Mutating a nanobody against a glutaredoxin-like domain

The target is the glutaredoxin-like domain (DUF836) from Corynebacterium kutscheri.

Target sequence: MQHIVELMVRETCGSCKRIAEQIRPVIKQYNAIFIIRDVDLDPALSSEFGDRVPVIVVDGEEFACWEVDNNELAQALL

Starting nanobody, numbered sequentially along the chain: QVQLQESGGGLVQAGGSLRLSCAASGNTSRILYYGWYRQAPGKERELVAGITTEGVTNYADSVKGRFTISRDNAKNTVYLQMNSLKPEDTAVYYCAVLVSSRGGVLRRFDYWGQGTQVTVSS

The two are predicted to dock like this:
Amino acid sequence: MQHIVELMVRETCGSCKRIAEQIRPVIKQYNAIFIIRDVDLDPALSSEFGDRVPVIVVDGEEFACWEVDNNELAQALL
Amino acid sequence: QVQLQESGGGLVQAGGSLRLSCAASGNTSRILYYGWYRQAPGKERELVAGITTEGVTNYADSVKGRFTISRDNAKNTVYLQMNSLKPEDTAVYYCAVLVSSRGGVLRRFDYWGQGTQVTVSS
């Protein structure tokens, strides 16, 4: 099954780059679609996620925020 | 609000090459991701390759090293260069896009082309 992984970020987020690089290998391993979303470019994203970036969303449902366990993410991408 | 037109399909001998094009028109400024999907008779539709507007690509394992996706931003067009074609690549190939025009998180592809047939003979 092909999954869509979004990472909600903003330019002022120091840990967002770290989380992106942490999860990229898992996303690549499972051939998932990976889209980084700047929440400041979408009012709905800014309202929902802007105070809590980085947020990982899988198939439209929030999976984790601030930190993520790569093994748990891999299980969600099966 | 987005229309997608595939072209470039056809009949080719195994080992040959084809280049598919997907031209997007309409409200293209909100496109986040272009995907090439394929569906063979009796099989589920599967993602072959995709590319974000920033140029990040992903590929199905079955096509890595043989297929290359690329994008021409000025023309709102993506290409799928298919080399070393095999009979199992025979399918209808569809272009699809994820767009931000709905607002919020992404759940499914919003717009699809009509498909273009690729047939690889042995």

All structures and binding effects here are predictions from computer-generated interfaces, not measurements.

V56D+R102D is predicted to make the nanobody bind the target better. In CDR2, V56 makes no lasting contact, whereas D56 forms salt bridges with target R24 and K28. In CDR3, D102 only grazes target A44, and nearby G104 loses a hydrogen bond to target D42. The new charge pairing is the likelier source of the gain, though it is not tested alone. This design becomes the incumbent, the best so far and the base for further mutations.

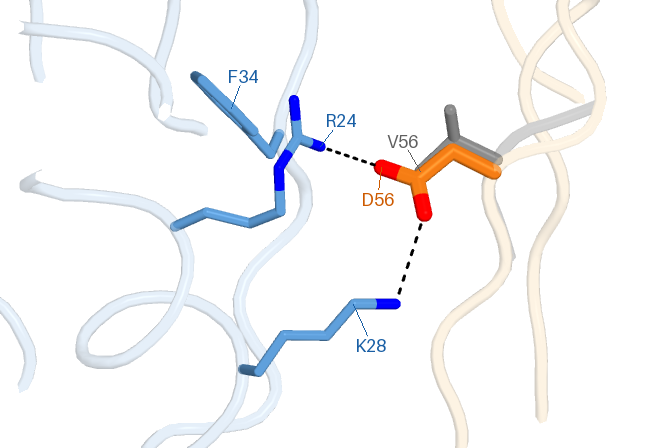
V56D beside target R24, K28 and F34, with the old side chain gray, the new one orange and target residues blue. In every panel, a dashed line is a polar contact in that particular model; some don't hold up in repeat predictions, and the text doesn't count them.

Against the target, the L32D+Y33V+V105N design is predicted to perform far worse than the incumbent. Beforehand, L32 and Y33 in CDR1 rest against target R37, I33 and I35, and V105 in CDR3 against target F49, V57 and G60. No reliable pose emerges afterward, so lost packing is only a plausible explanation.

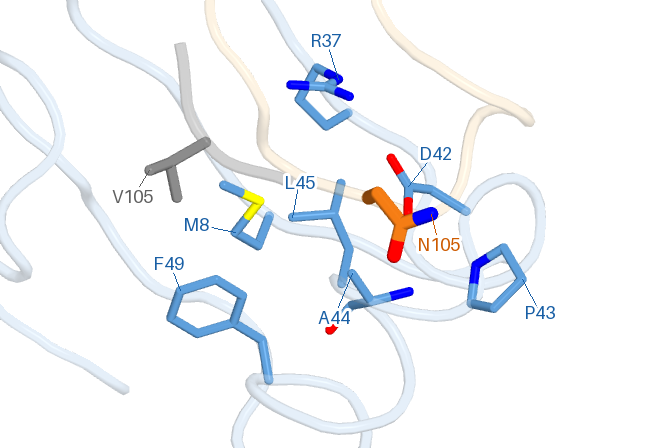
V105N laid onto the earlier pose, near target M8, R37, L45 and F49.

With Y33V+N58Y+G103P, predicted binding comes out far weaker. V33 keeps the tyrosine's partners, Y58 in CDR2 settles against target A32 and I33, and P103 in CDR3 reaches target L45 and F49. However, binder L32 loses target R37, while framework L47 and D61 lose target I33 and N31. The new contacts may come at the expense of better ones.

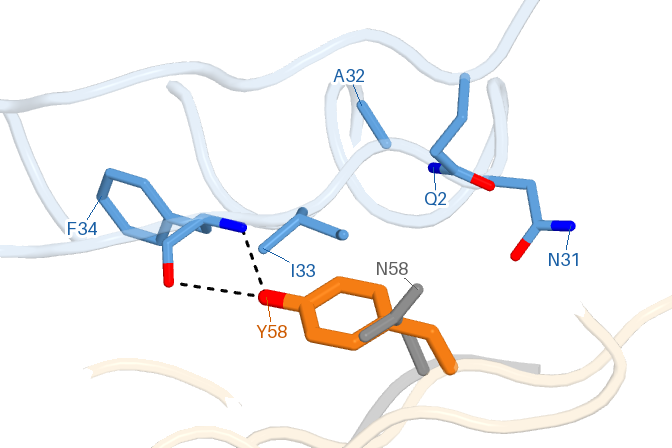
N58Y with target N31, A32, I33 and F34.

Y33Q+T57Y+V105W is expected to make binding much worse. It alters both the Y33 and V105 packing sites, along with T57 in CDR2, whose backbone bonds to target K28. The design cannot be placed with confidence. Tryptophan may be too large for valine's spot, but the effects cannot be separated.

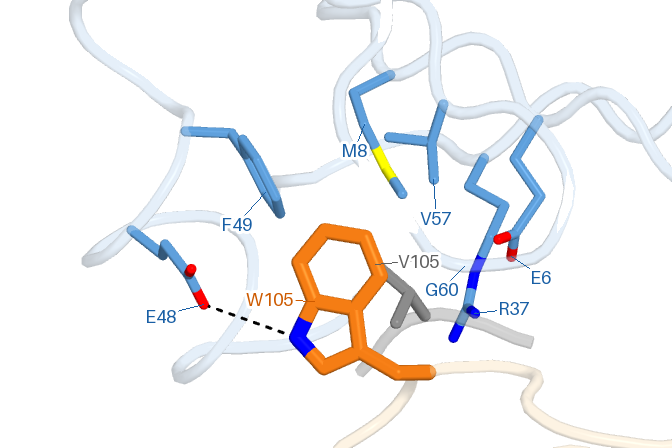
V105W with target M8, F49, V57 and G60.

The L98M+V105T design is predicted to perform on par with the incumbent. In CDR3, M98 keeps leucine's contact with target I4 and adds target I33. Threonine, similar in shape to valine, preserves the packing at 105 and adds a hydrogen bond to the backbone of target G60. These extras bring no clear gain, and the incumbent stays.

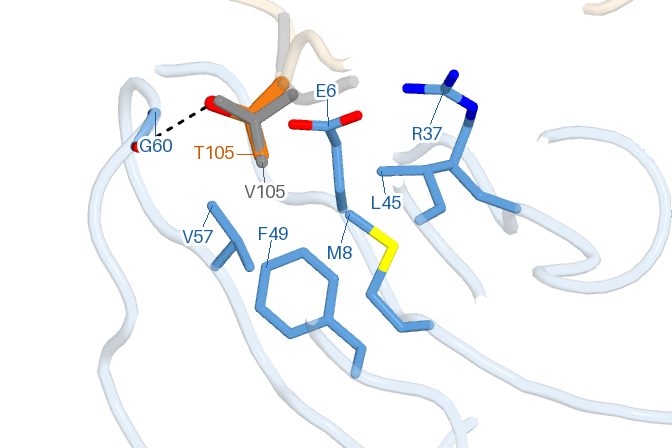
V105T with target F49, V57 and G60.

With L106M+R107H+F109Y, all in CDR3, modelled binding comes out far weaker. M106 keeps the backbone bond to target E6 but trades target I35 for I4, and Y109 lies against target I33 as phenylalanine does. H107 lacks arginine's salt bridge to target E61. That loss may contribute, as may lost framework contacts with target I33 and N31.

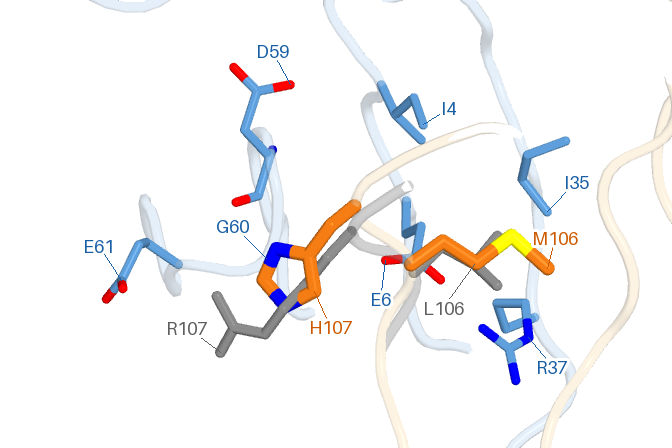
L106M and R107H with target I4, E6, I35, D59, G60 and E61.

T52S+E54D+L98M is predicted to improve binding. In CDR2, S52 brushes target F34 just as threonine does, and D54 comes within grazing distance of target I36, where glutamate has no stable partner. M98 still sits against target I4. These small differences do not explain the gain, but all three mutations enter the incumbent.

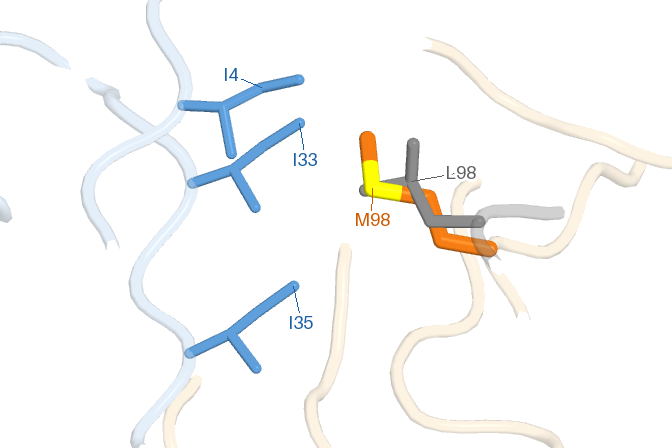
L98M with target I4, I33 and I35.

Against the target, D102A+V105T performs about as well as the incumbent in the predictions and is not kept. A102 retains just a light touch on target A44, where aspartate also skims target D42 and P43. T105 again bonds to the backbone of target G60, again without evident benefit.

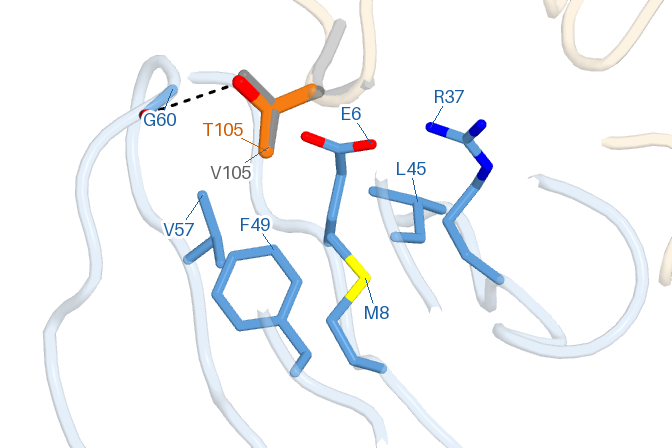
V105T among target M8, F49, V57 and G60.

With Y33V+N58L, computed binding comes out about equal, so the incumbent stands. V33 holds target I33 but loses I35, which binder L32 picks up. L58 exchanges a hydrogen bond to target N31 for packing against target N31 and I33. Valine is therefore tolerable at 33 here, which hints that its companion mutations mattered in the earlier large losses.

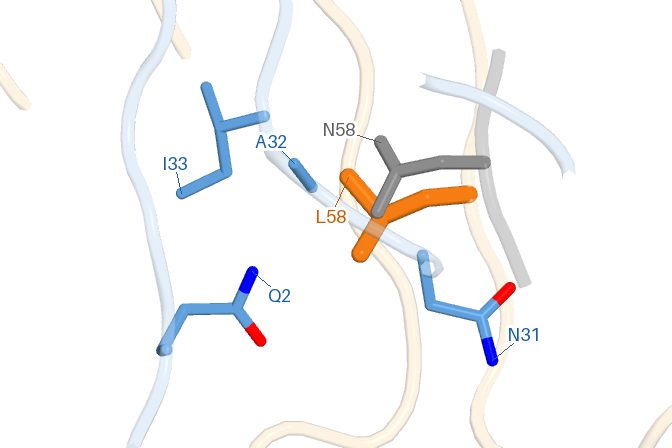
N58L with target Q2, N31, A32 and I33.

L32V+D56G+L106I is predicted to make the nanobody bind far worse. V32 moves from target R37 to I35, while I106 gives up target I35 and gains I4. Glycine at 56 removes both the salt bridge to target R24 and the packing against target F34. This fits an important role for D56, although the leucine replacements could share the blame.

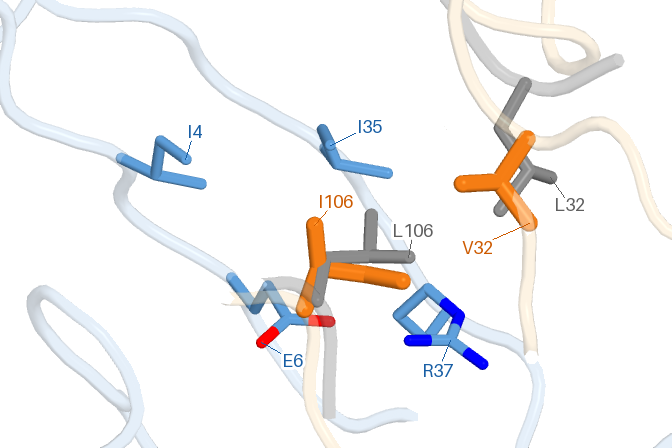
L106I and L32V with target I4, E6, I35 and R37.

The S52G+G103D+G104F design is modelled as performing far worse than the incumbent. None of the new residues holds a contact, and the backbone bond from 104 to target R37 disappears. The pose shifts, pulling binder V105 off target V57 and G60 and breaking the bond between binder L106 and target E6. CDR3 may not accommodate these two side chains together, particularly an aspartate near target D42.

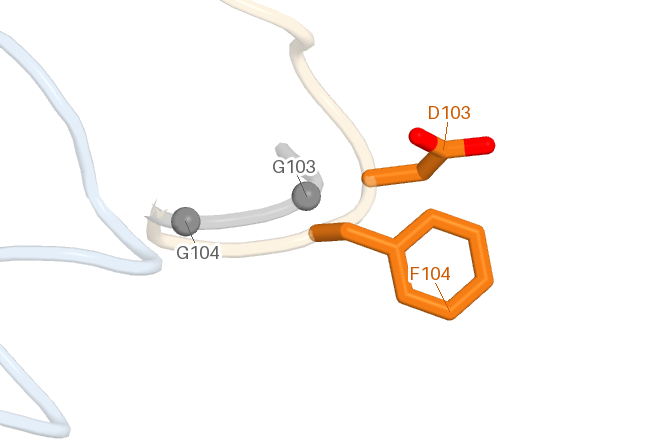
G104F and G103D, with the old binder laid onto the new pose and no target residue close enough to draw.

With D102T+G103S, predicted binding comes out level with the incumbent, which is retained. The original residues only skim the target around D42 and A44. Afterward T102 grazes target A44 and S103 has no regular partner, so there seems to be little to lose or gain.

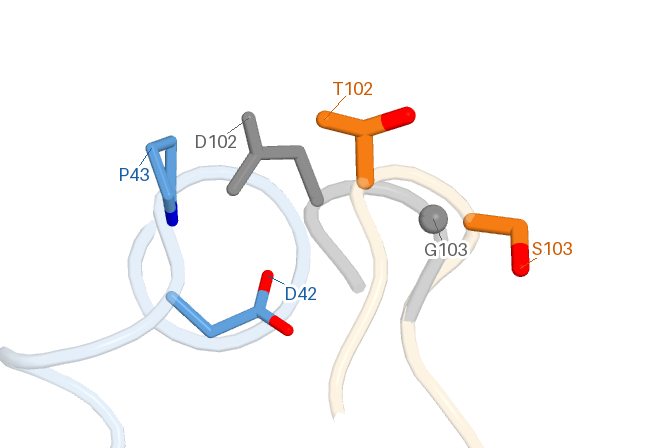
D102T and G103S with target D42 and P43.

V105T+F109P is predicted to strengthen binding, and both mutations are carried forward. T105 keeps valine's packing and bonds to the backbone of target G60, while P109 gives up phenylalanine's contact with target I33. Over in CDR2, D54 gains a bond to the backbone of target I36, and N58 settles against target A32 and I33. Since both earlier V105T designs are neutral, proline or the combination may let the nanobody seat more closely.

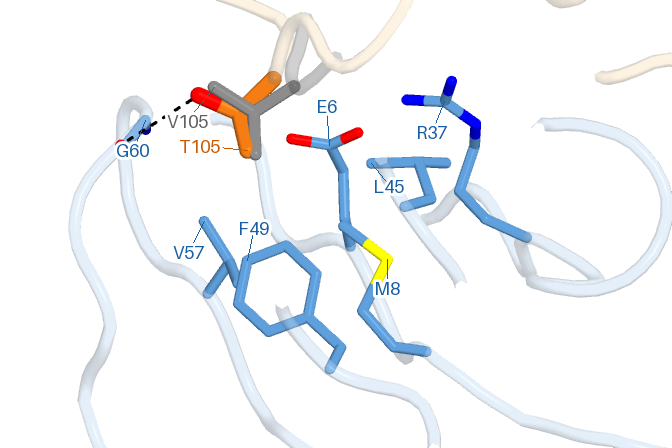
V105T beside target L45, F49, V57 and G60.

Against the target, S52Y+N58P+G103V is expected to perform far worse than this incumbent. Beforehand, S52 lightly touches target F34 and I35, N58 lies against target A32 and I33, and the G103 backbone bonds to target D42. Added bulk or a proline-distorted strand could disturb these contacts, but there is no trustworthy pose to check.

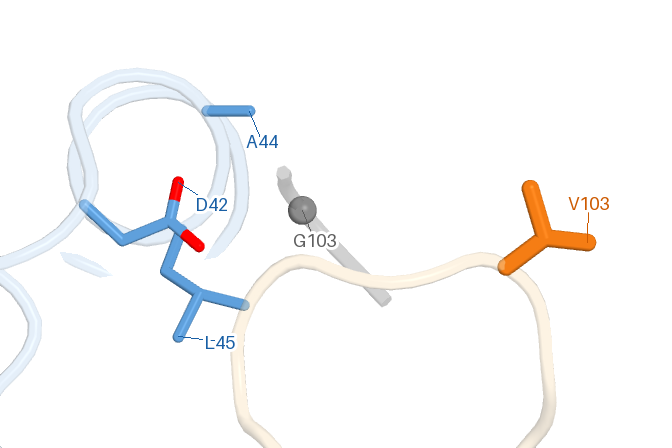
G103V laid onto the earlier pose, near target D42, A44 and L45.

With D56E+N58W, predicted binding comes out much weaker. E56 preserves the salt bridge to target R24, and W58 extends asparagine's contacts to target Q2 and N31. Yet binder L47, T57 and D61 lose interactions with target Q2, K28 and N31, respectively. As with tyrosine, a large ring at 58 may displace its neighbors.

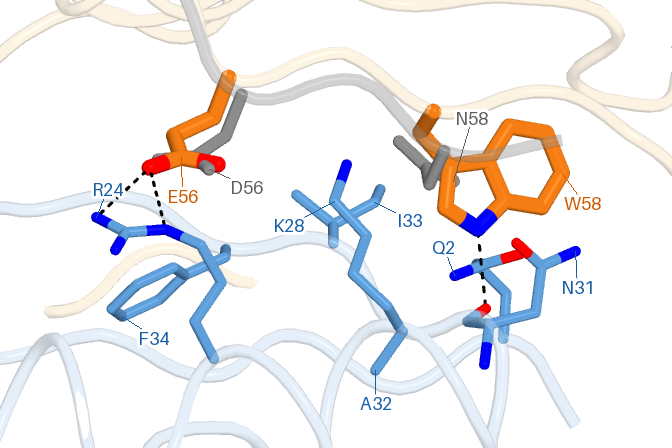
N58W and D56E with target Q2, R24, K28, N31, I33 and F34.

G104I+L106R is predicted to leave binding unchanged and is not adopted. R106 loses leucine's hold on target E6 and I35, but the loop appears to slide by one residue. I104 takes over from T105 against target F49, V57 and G60, while the backbones of binder G103 and T105 inherit the bonds to target R37 and E6. That handover probably compensates.

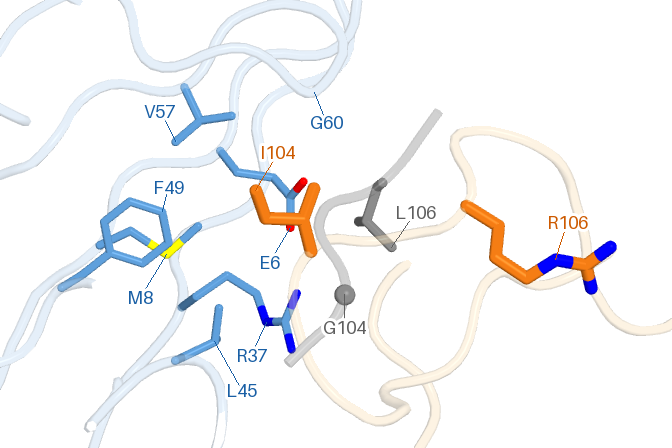
G104I and L106R with target E6, R37, F49, V57 and G60.

The L32F+N58R design is computed to perform far worse than the incumbent. L32 rests against target R37 and N58 against target A32 and I33, and both replacements are larger. Crowding is a reasonable guess, though no dependable pose is available to confirm it.

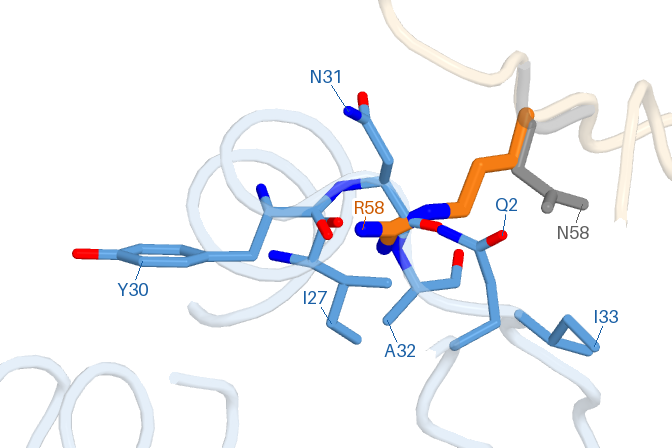
N58R laid onto the earlier pose, near target Q2, N31, A32 and I33.

With D56A+L106F, modelled binding comes out far weaker. Alanine cannot form aspartate's salt bridge to target R24, and phenylalanine may fit poorly where leucine meets target E6 and I35. The pose is too uncertain to tell which matters more.

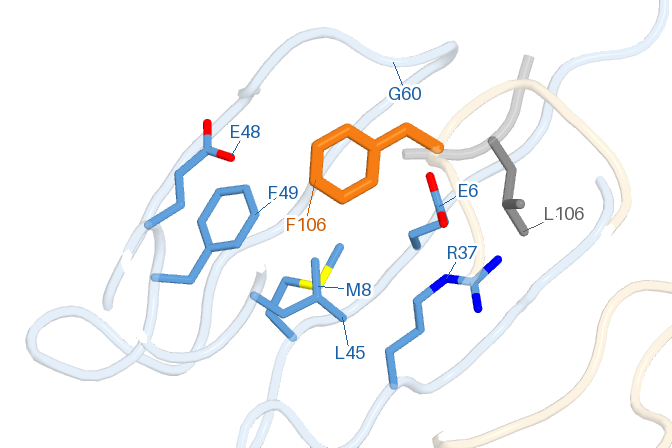
L106F with target E6, M8, R37 and F49.

T57V+G104E is predicted to make no real difference to binding, and the incumbent remains. V57 loses threonine's side-chain hydrogen bond to target K28 but keeps the backbone one, and E104 retains glycine's backbone bond to target R37. Both positions seem to work mainly through their backbones here.

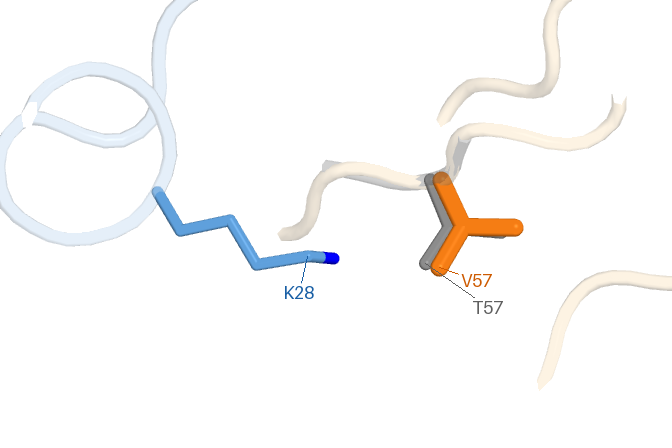
T57V with target K28.

The best design overall carries T52S+E54D+V56D+L98M+R102D+V105T+F109P. It is predicted to bind far better than the starting nanobody, with a confidently modelled interface.

Final sequence: QVQLQESGGGLVQAGGSLRLSCAASGNTSRILYYGWYRQAPGKERELVAGISTDGDTNYADSVKGRFTISRDNAKNTVYLQMNSLKPEDTAVYYCAVMVSSDGGTLRRPDYWGQGTQVTVSS

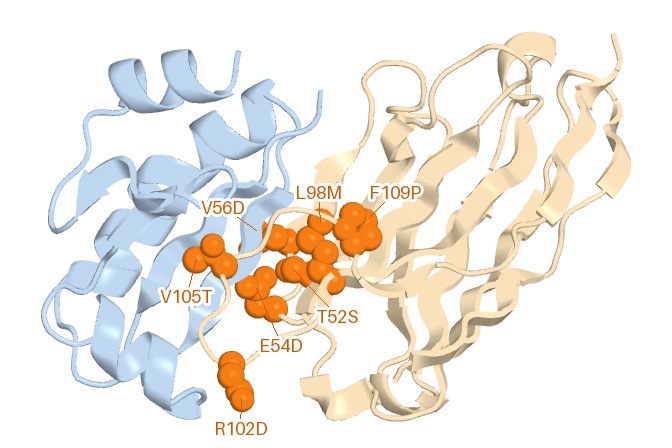
The final complex, with the target pale blue, the binder pale orange and side chains that differ from the start as orange spheres.

Against this target, the predictions favor an acidic residue at binder position 56, facing target R24 and K28. Aspartate has the best support, and both designs that remove the charge fare far worse, although each has other mutations. Nearby, position 58 suits a modest side chain such as asparagine or leucine. Designs with tyrosine, tryptophan, arginine or proline there all lose heavily.

In CDR3, the predictions favor a compact, branched side chain against target F49, V57 and G60, supplied by threonine or valine at 105, or by isoleucine at 104 when the loop slides. They also favor keeping the loop's backbone bonds to target E6 and R37. Position 102 is permissive, and 109 needs no aromatic ring.

Elsewhere, the favored designs keep binder L32 and Y33 against target R37, I33 and I35, a hydrophobic residue at 98 against target I4, and framework L47, D61 and K64 against target Q2, I33 and N31. The main thing to avoid is bulk that adds local contacts while dislodging these, a trade that repeatedly accompanies much weaker predicted binding.